User: Which surface of the target does this minibinder cover? The target is an HTH arsR-type domain-containing protein from unclassified Flavobacteriales.

Target: MINKDNRITQTASLLKAIGHPIRVDIILCLSQNRNMTVTELCNTLDVPQPILSLHLGVLRKLNVLAVKKSGKRSIYSVLDISVKQIINIIYHTRISN

Starting binder, 85 residues: DDSFIADFEVELGDDTITFKTARLEYDEEYEMYYIMWELSEDSEDLDFTVEIVSKTKLGDNEYEVELEIDDGEDETTVTVIFVKD

Advisor: It covers the target helix running from Gln49 to Lys61, the lysine-rich strands and loop from Val67 to Tyr76, and patches around His20 and Thr39. All structures and outcomes here are computed predictions, untested by experiment.

User: In the first round, does the binder with p.Met32Thr and p.Glu75Gln retain less predicted affinity than the start?

Advisor: No, it retains about the same, so the start remains the running best. Thr32 gives up methionine's packing against target Leu54, suggesting that this strand contact is dispensable. Position 75 has no lasting target contact either way.

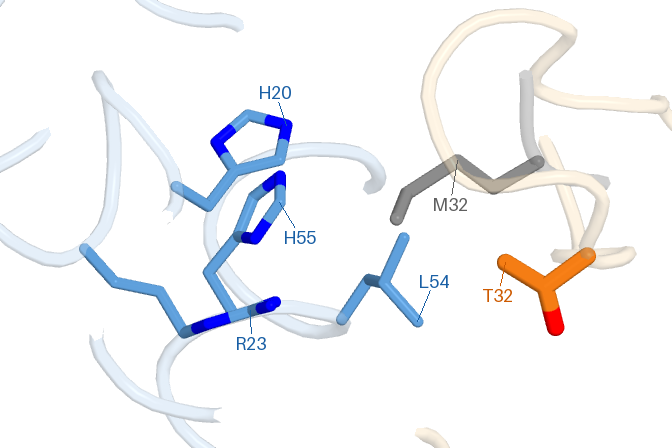
Position 32 with p.Met32Thr near target Leu54 and His55, with the old side chain gray, the new one orange and target residues blue. Throughout, dashed lines are the polar contacts of just the one model drawn; the discussion ignores those that don't recur across predictions.

User: Does p.Asp47Glu with p.Gly72Leu improve binding, or is it a liability?

Advisor: The pair is a predicted liability. Binder loop residue Asp47 hydrogen-bonds to target Thr39, Lys72 and Ser74, while binder Gly72 grazes the strand around target Lys69. The variant cannot be placed reliably. Leucine might crowd its loop, but this round isolates neither mutation.

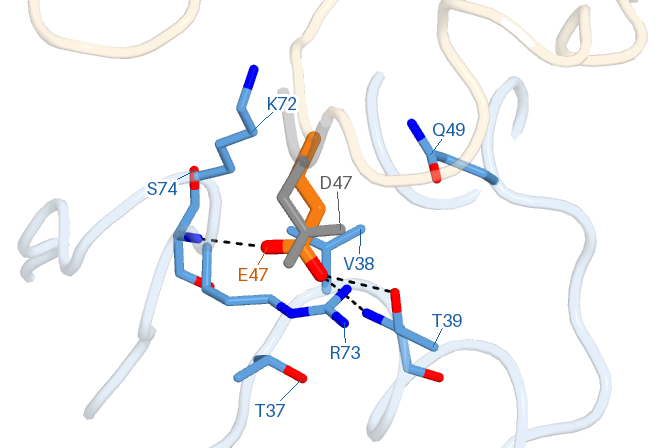
The p.Asp47Glu site beside target Thr39, Arg73 and Ser74.

User: With p.Tyr34Met and p.Asp47Leu, does the binder still hold on as well?

Advisor: No, it is predicted to hold on less well. Binder Tyr34 ordinarily rests on target Ile51 and Leu54, and leucine cannot supply Asp47's side-chain hydrogen bonds. Either change could matter, and the new arrangement is uncertain.

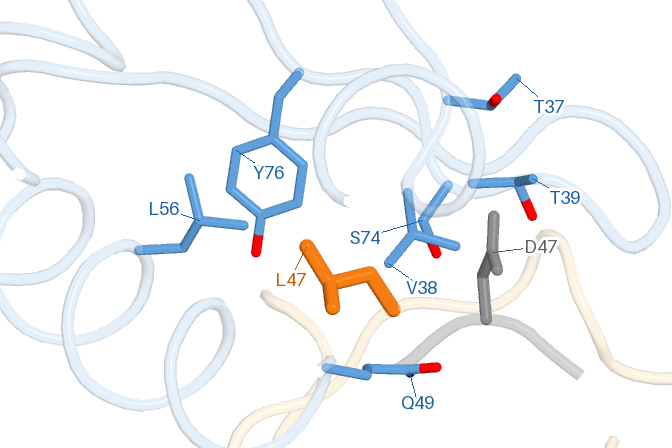
The p.Asp47Leu site beside target Val38, Thr39 and Ser74.

User: Consider p.Tyr30Arg. Does it raise, lower or preserve binding?

Advisor: It lowers predicted binding. The binder's loop tyrosine lies against target His20, and no dependable pose emerges with arginine. A flat ring plausibly suits that histidine better than a flexible, charged chain.

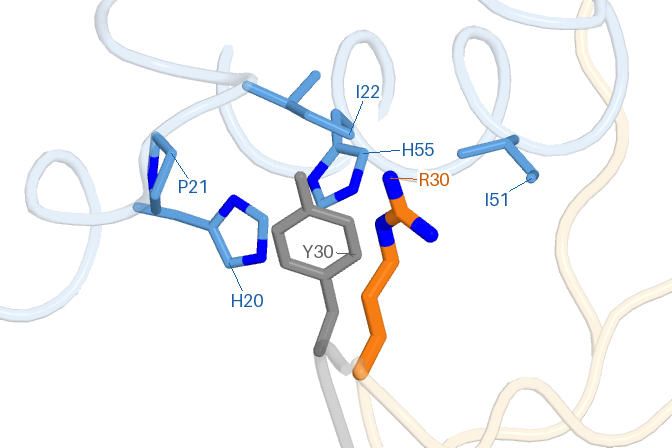
The p.Tyr30Arg site beside target His20 and Pro21.

User: Do p.Val50Asp and p.Asp71Asn leave affinity intact?

Advisor: Yes, predicted affinity is about level, and the running best stands. Binder Asp50 adds a side-chain hydrogen bond to target Ser53. Asn71 loses the salt bridge to target Lys69 but keeps its backbone bond to Ser74, while binder Asp45 loses its bond to target Arg73. Gains and losses may cancel.

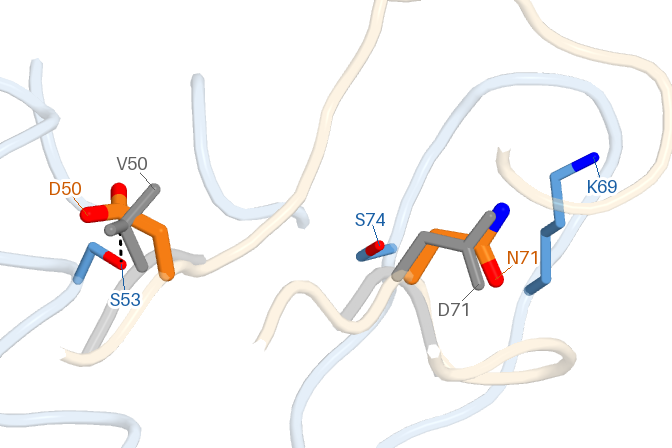
The p.Asp71Asn and p.Val50Asp sites with target Ser53, Lys69 and Ser74.

User: Does the variant with p.Asp47Glu and p.Glu73Leu retain less affinity than the running best?

Advisor: No, it is predicted to hold more, and it becomes the running best. One carbon longer than aspartate, Glu47 adds hydrogen bonds to the backbone of target Val38 and Thr39 and a salt bridge to target Arg73. Binder Leu73 leans on target Lys69, as glutamate did. The contacts point toward Glu47, and so toward Leu72 as the earlier problem, though neither is tested alone.

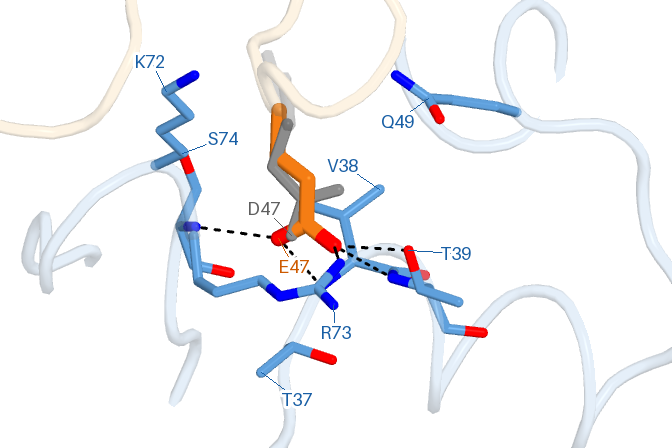
The p.Asp47Glu site beside target Val38, Thr39 and Arg73.

User: Does p.Tyr34Arg with p.Glu47Arg improve binding, or is it a liability?

Advisor: It is a large predicted liability. One arginine replaces the ring on target Ile51 and Leu54, and the other replaces the acid paired with target Arg73. Charge repulsion is plausible, but there is no trustworthy pose to show it.

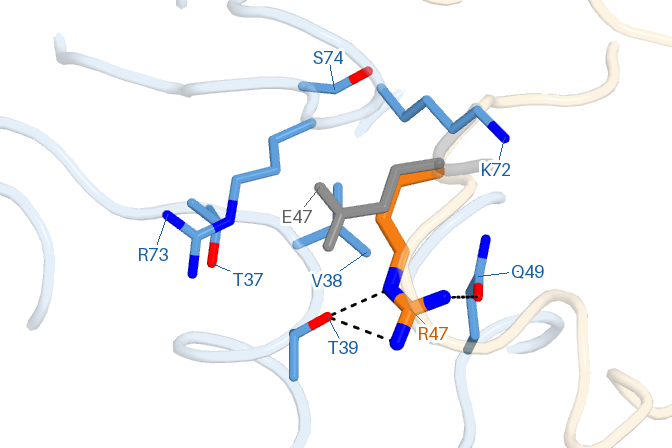
The p.Glu47Arg site beside target Thr39 and Arg73.

User: With p.Leu73Lys and p.Phe82Val, does the binder hold on as well as before?

Advisor: No, its modelled hold is weaker. Binder Lys73 still touches target Lys69, bringing like charges together. Strand position 82 makes no stable target contact, though shrinking it could disturb the fold. Elsewhere, binder Trp37 loses target Gln49 and binder Glu51 gains packing against target Lys61. The cause remains open.

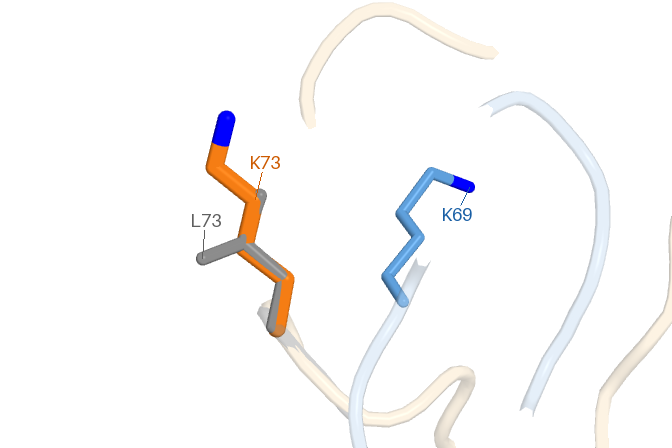
The p.Leu73Lys site beside target Lys69.

User: Consider p.Ile35Val. Does it raise, lower or preserve binding?

Advisor: It roughly preserves predicted binding and is not carried forward. Either strand residue only brushes target Pro50, so the missing methyl group probably matters little.

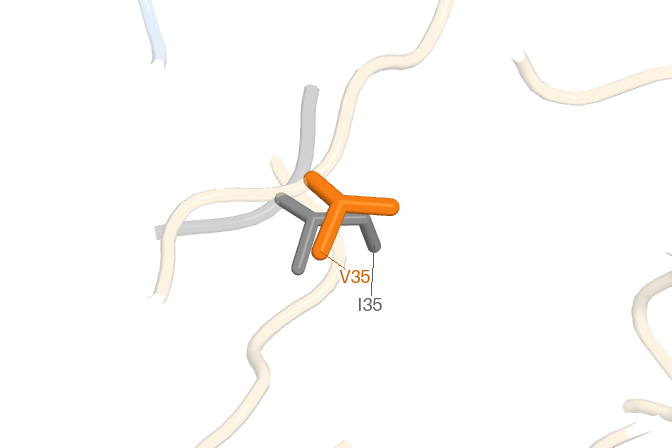
The p.Ile35Val site, with no target residue close enough to draw.

User: Do p.Asp70Asn and p.Asp71Glu leave affinity intact?

Advisor: No, predicted affinity drops sharply. Binder Asp70 lies against target Arg60, and Asp71 engages target Lys69 and Ser74. One acid is neutralized and the other lengthened, but with no reliable placement their effects cannot be separated here.

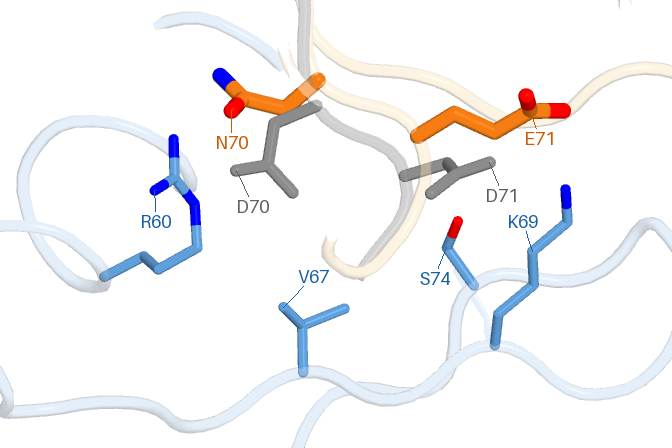
The p.Asp70Asn and p.Asp71Glu sites with target Arg60, Lys69 and Ser74.

User: Does the p.Phe48Thr variant retain less affinity than the running best?

Advisor: Yes, it is expected to retain far less. Binder Phe48 only skims target Gln49, Ser53 and Ser74, so direct contacts do not explain this, and the variant's pose is uncertain. The ring may brace the loop that presents Glu47.

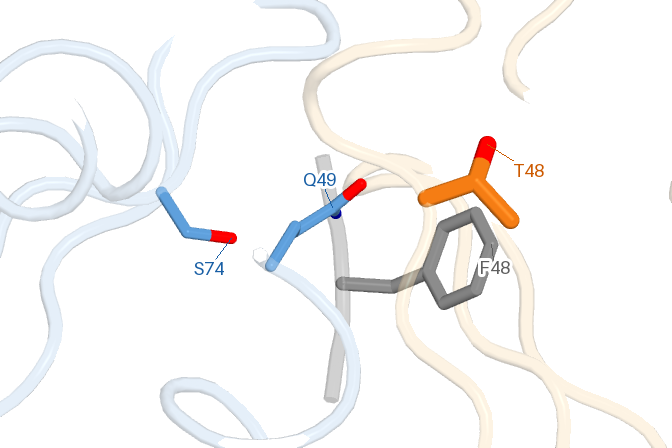
The p.Phe48Thr site beside target Gln49 and Ser74.

User: Does p.Trp37Asn improve binding, or is it a liability?

Advisor: It is a severe predicted liability. The binder's strand tryptophan covers target Gln49 and Pro50, whereas asparagine makes no lasting contact. Proline packs well against aromatic faces, and new packing between binder Glu51 and target Lys61 apparently cannot compensate.

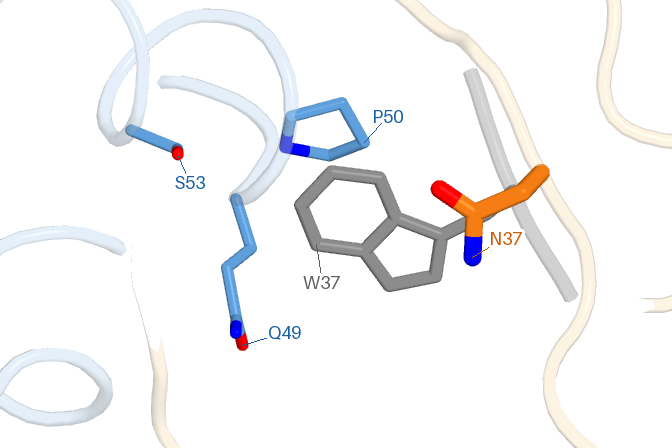
The p.Trp37Asn site beside target Gln49, Pro50 and Ser53.

User: Does the p.Asp70Phe variant still hold on as well?

Advisor: Yes, and even better in the prediction, making it the running best. This strand position keeps its contact with target Arg60 and now reaches Val67. The added nonpolar packing seems to outweigh a lost hydrogen bond between binder Thr49 and target Arg60.

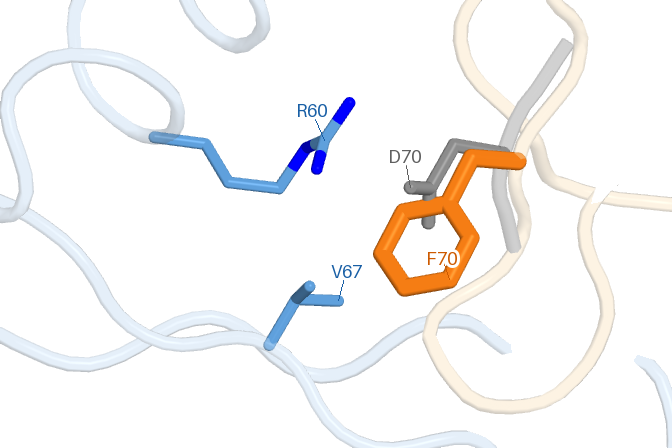
The p.Asp70Phe site beside target Arg60 and Val67.

User: Consider p.Leu46Gln. Does it raise, lower or preserve binding?

Advisor: It lowers computed binding. The loop leucine lies against target Lys72, probably along its hydrocarbon stem, which polar glutamine hardly touches. Binder Asp45 also loses its salt bridge to that lysine, although binder Asp74 gains one to target Lys69.

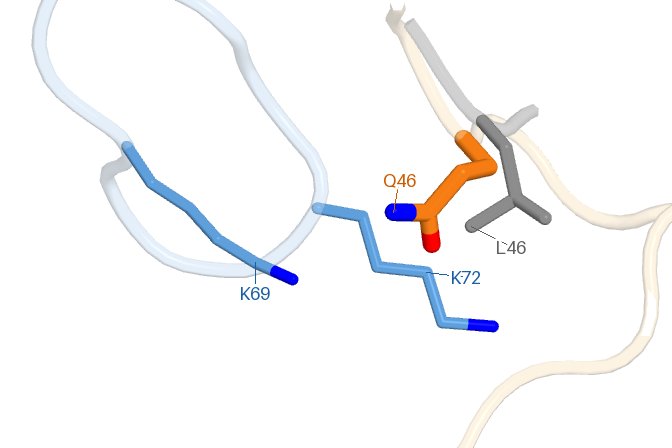
The p.Leu46Gln site beside target Lys69 and Lys72.

User: Does p.Glu47Ser leave affinity intact?

Advisor: No, predicted affinity falls steeply. Serine keeps hydrogen bonds with target Lys72 and Ser74 but loses Val38, Thr39 and Arg73. Binder Asp45's salt bridge goes too. Position 47 appears to need both reach and negative charge.

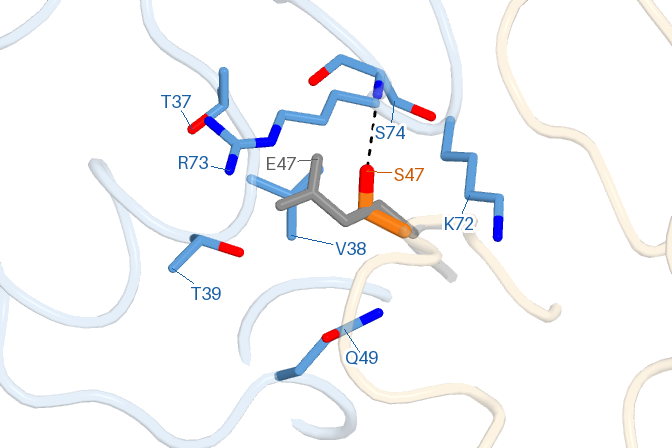
The p.Glu47Ser site beside target Val38, Thr39 and Arg73.

User: Does p.Met32Tyr with p.Tyr34Phe improve binding, or is it a liability?

Advisor: It improves predicted binding, and both mutations join the running best. Tyr32 takes over methionine's packing against target Leu54, while Phe34, on the same strand, now only grazes target Ile51 and Leu54. These contacts neither explain the gain nor single out one mutation.

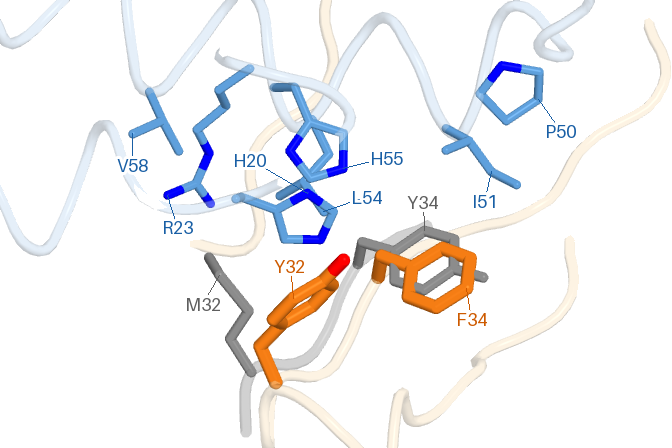
The p.Met32Tyr and p.Tyr34Phe sites with target Ile51, Leu54 and His55.

User: Does p.Asp71Glu alone help binding, or is it a liability?

Advisor: It is a major predicted liability. Glu71 keeps the salt bridge to target Lys69, but its backbone bond to Ser74 disappears. Binder Leu73 also leaves Lys69, while binder Phe70 gains target Lys61. Since asparagine is tolerated in an earlier pair, length seems more important than charge in this loop.

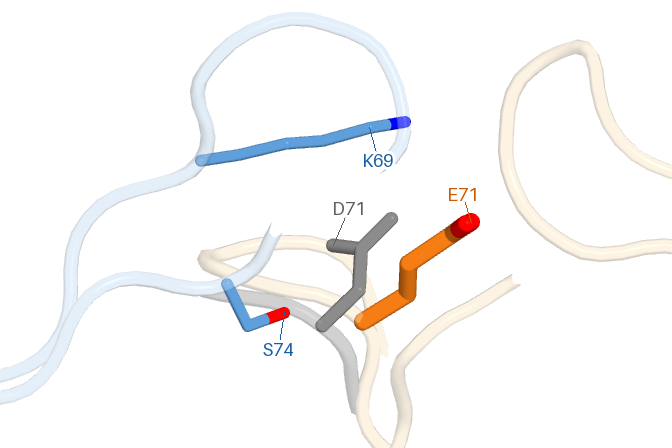
The p.Asp71Glu site beside target Lys69 and Ser74.

User: Which design is best overall, and what does this target want?

Advisor: The best carries p.Met32Tyr, p.Tyr34Phe, p.Asp47Glu, p.Asp70Phe and p.Glu73Leu. It is predicted to bind far better than the start, with a confidently modelled interface.

Final binder: DDSFIADFEVELGDDTITFKTARLEYDEEYEYYFIMWELSEDSEDLEFTVEIVSKTKLGDNEYEVELEIFDGLDETTVTVIFVKD

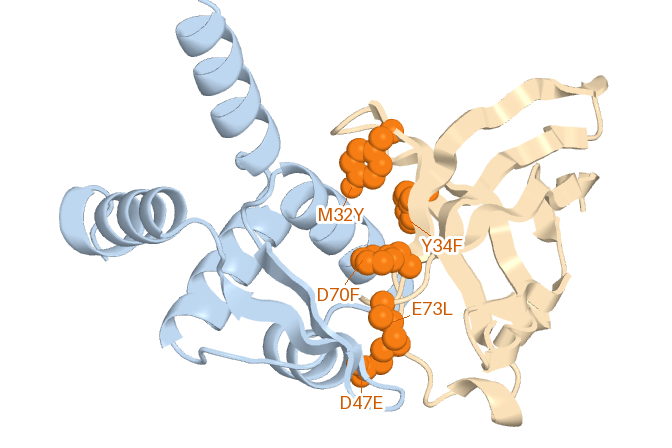
The whole final complex, with the target pale blue, the binder pale orange and side chains that differ from the start as orange spheres.

The predictions favor a binder loop with glutamate at 47 reaching target Val38, Thr39 and Arg73, flanked by leucine at 46 against target Lys72 and phenylalanine at 48. Position 71 does best with a short side chain that lets its backbone bond to target Ser74.

They also favor aromatic rings: binder Trp37 on target Pro50, Phe70 on target Arg60 and Val67, and Tyr30 on target His20. Binder Tyr32 and Phe34 are supported only as a pair, and Leu73 only alongside Glu47. They argue against serine at 47 (and probably leucine or arginine), glutamate at 71, arginine at 30, and polar replacements at 37, 46 or 48.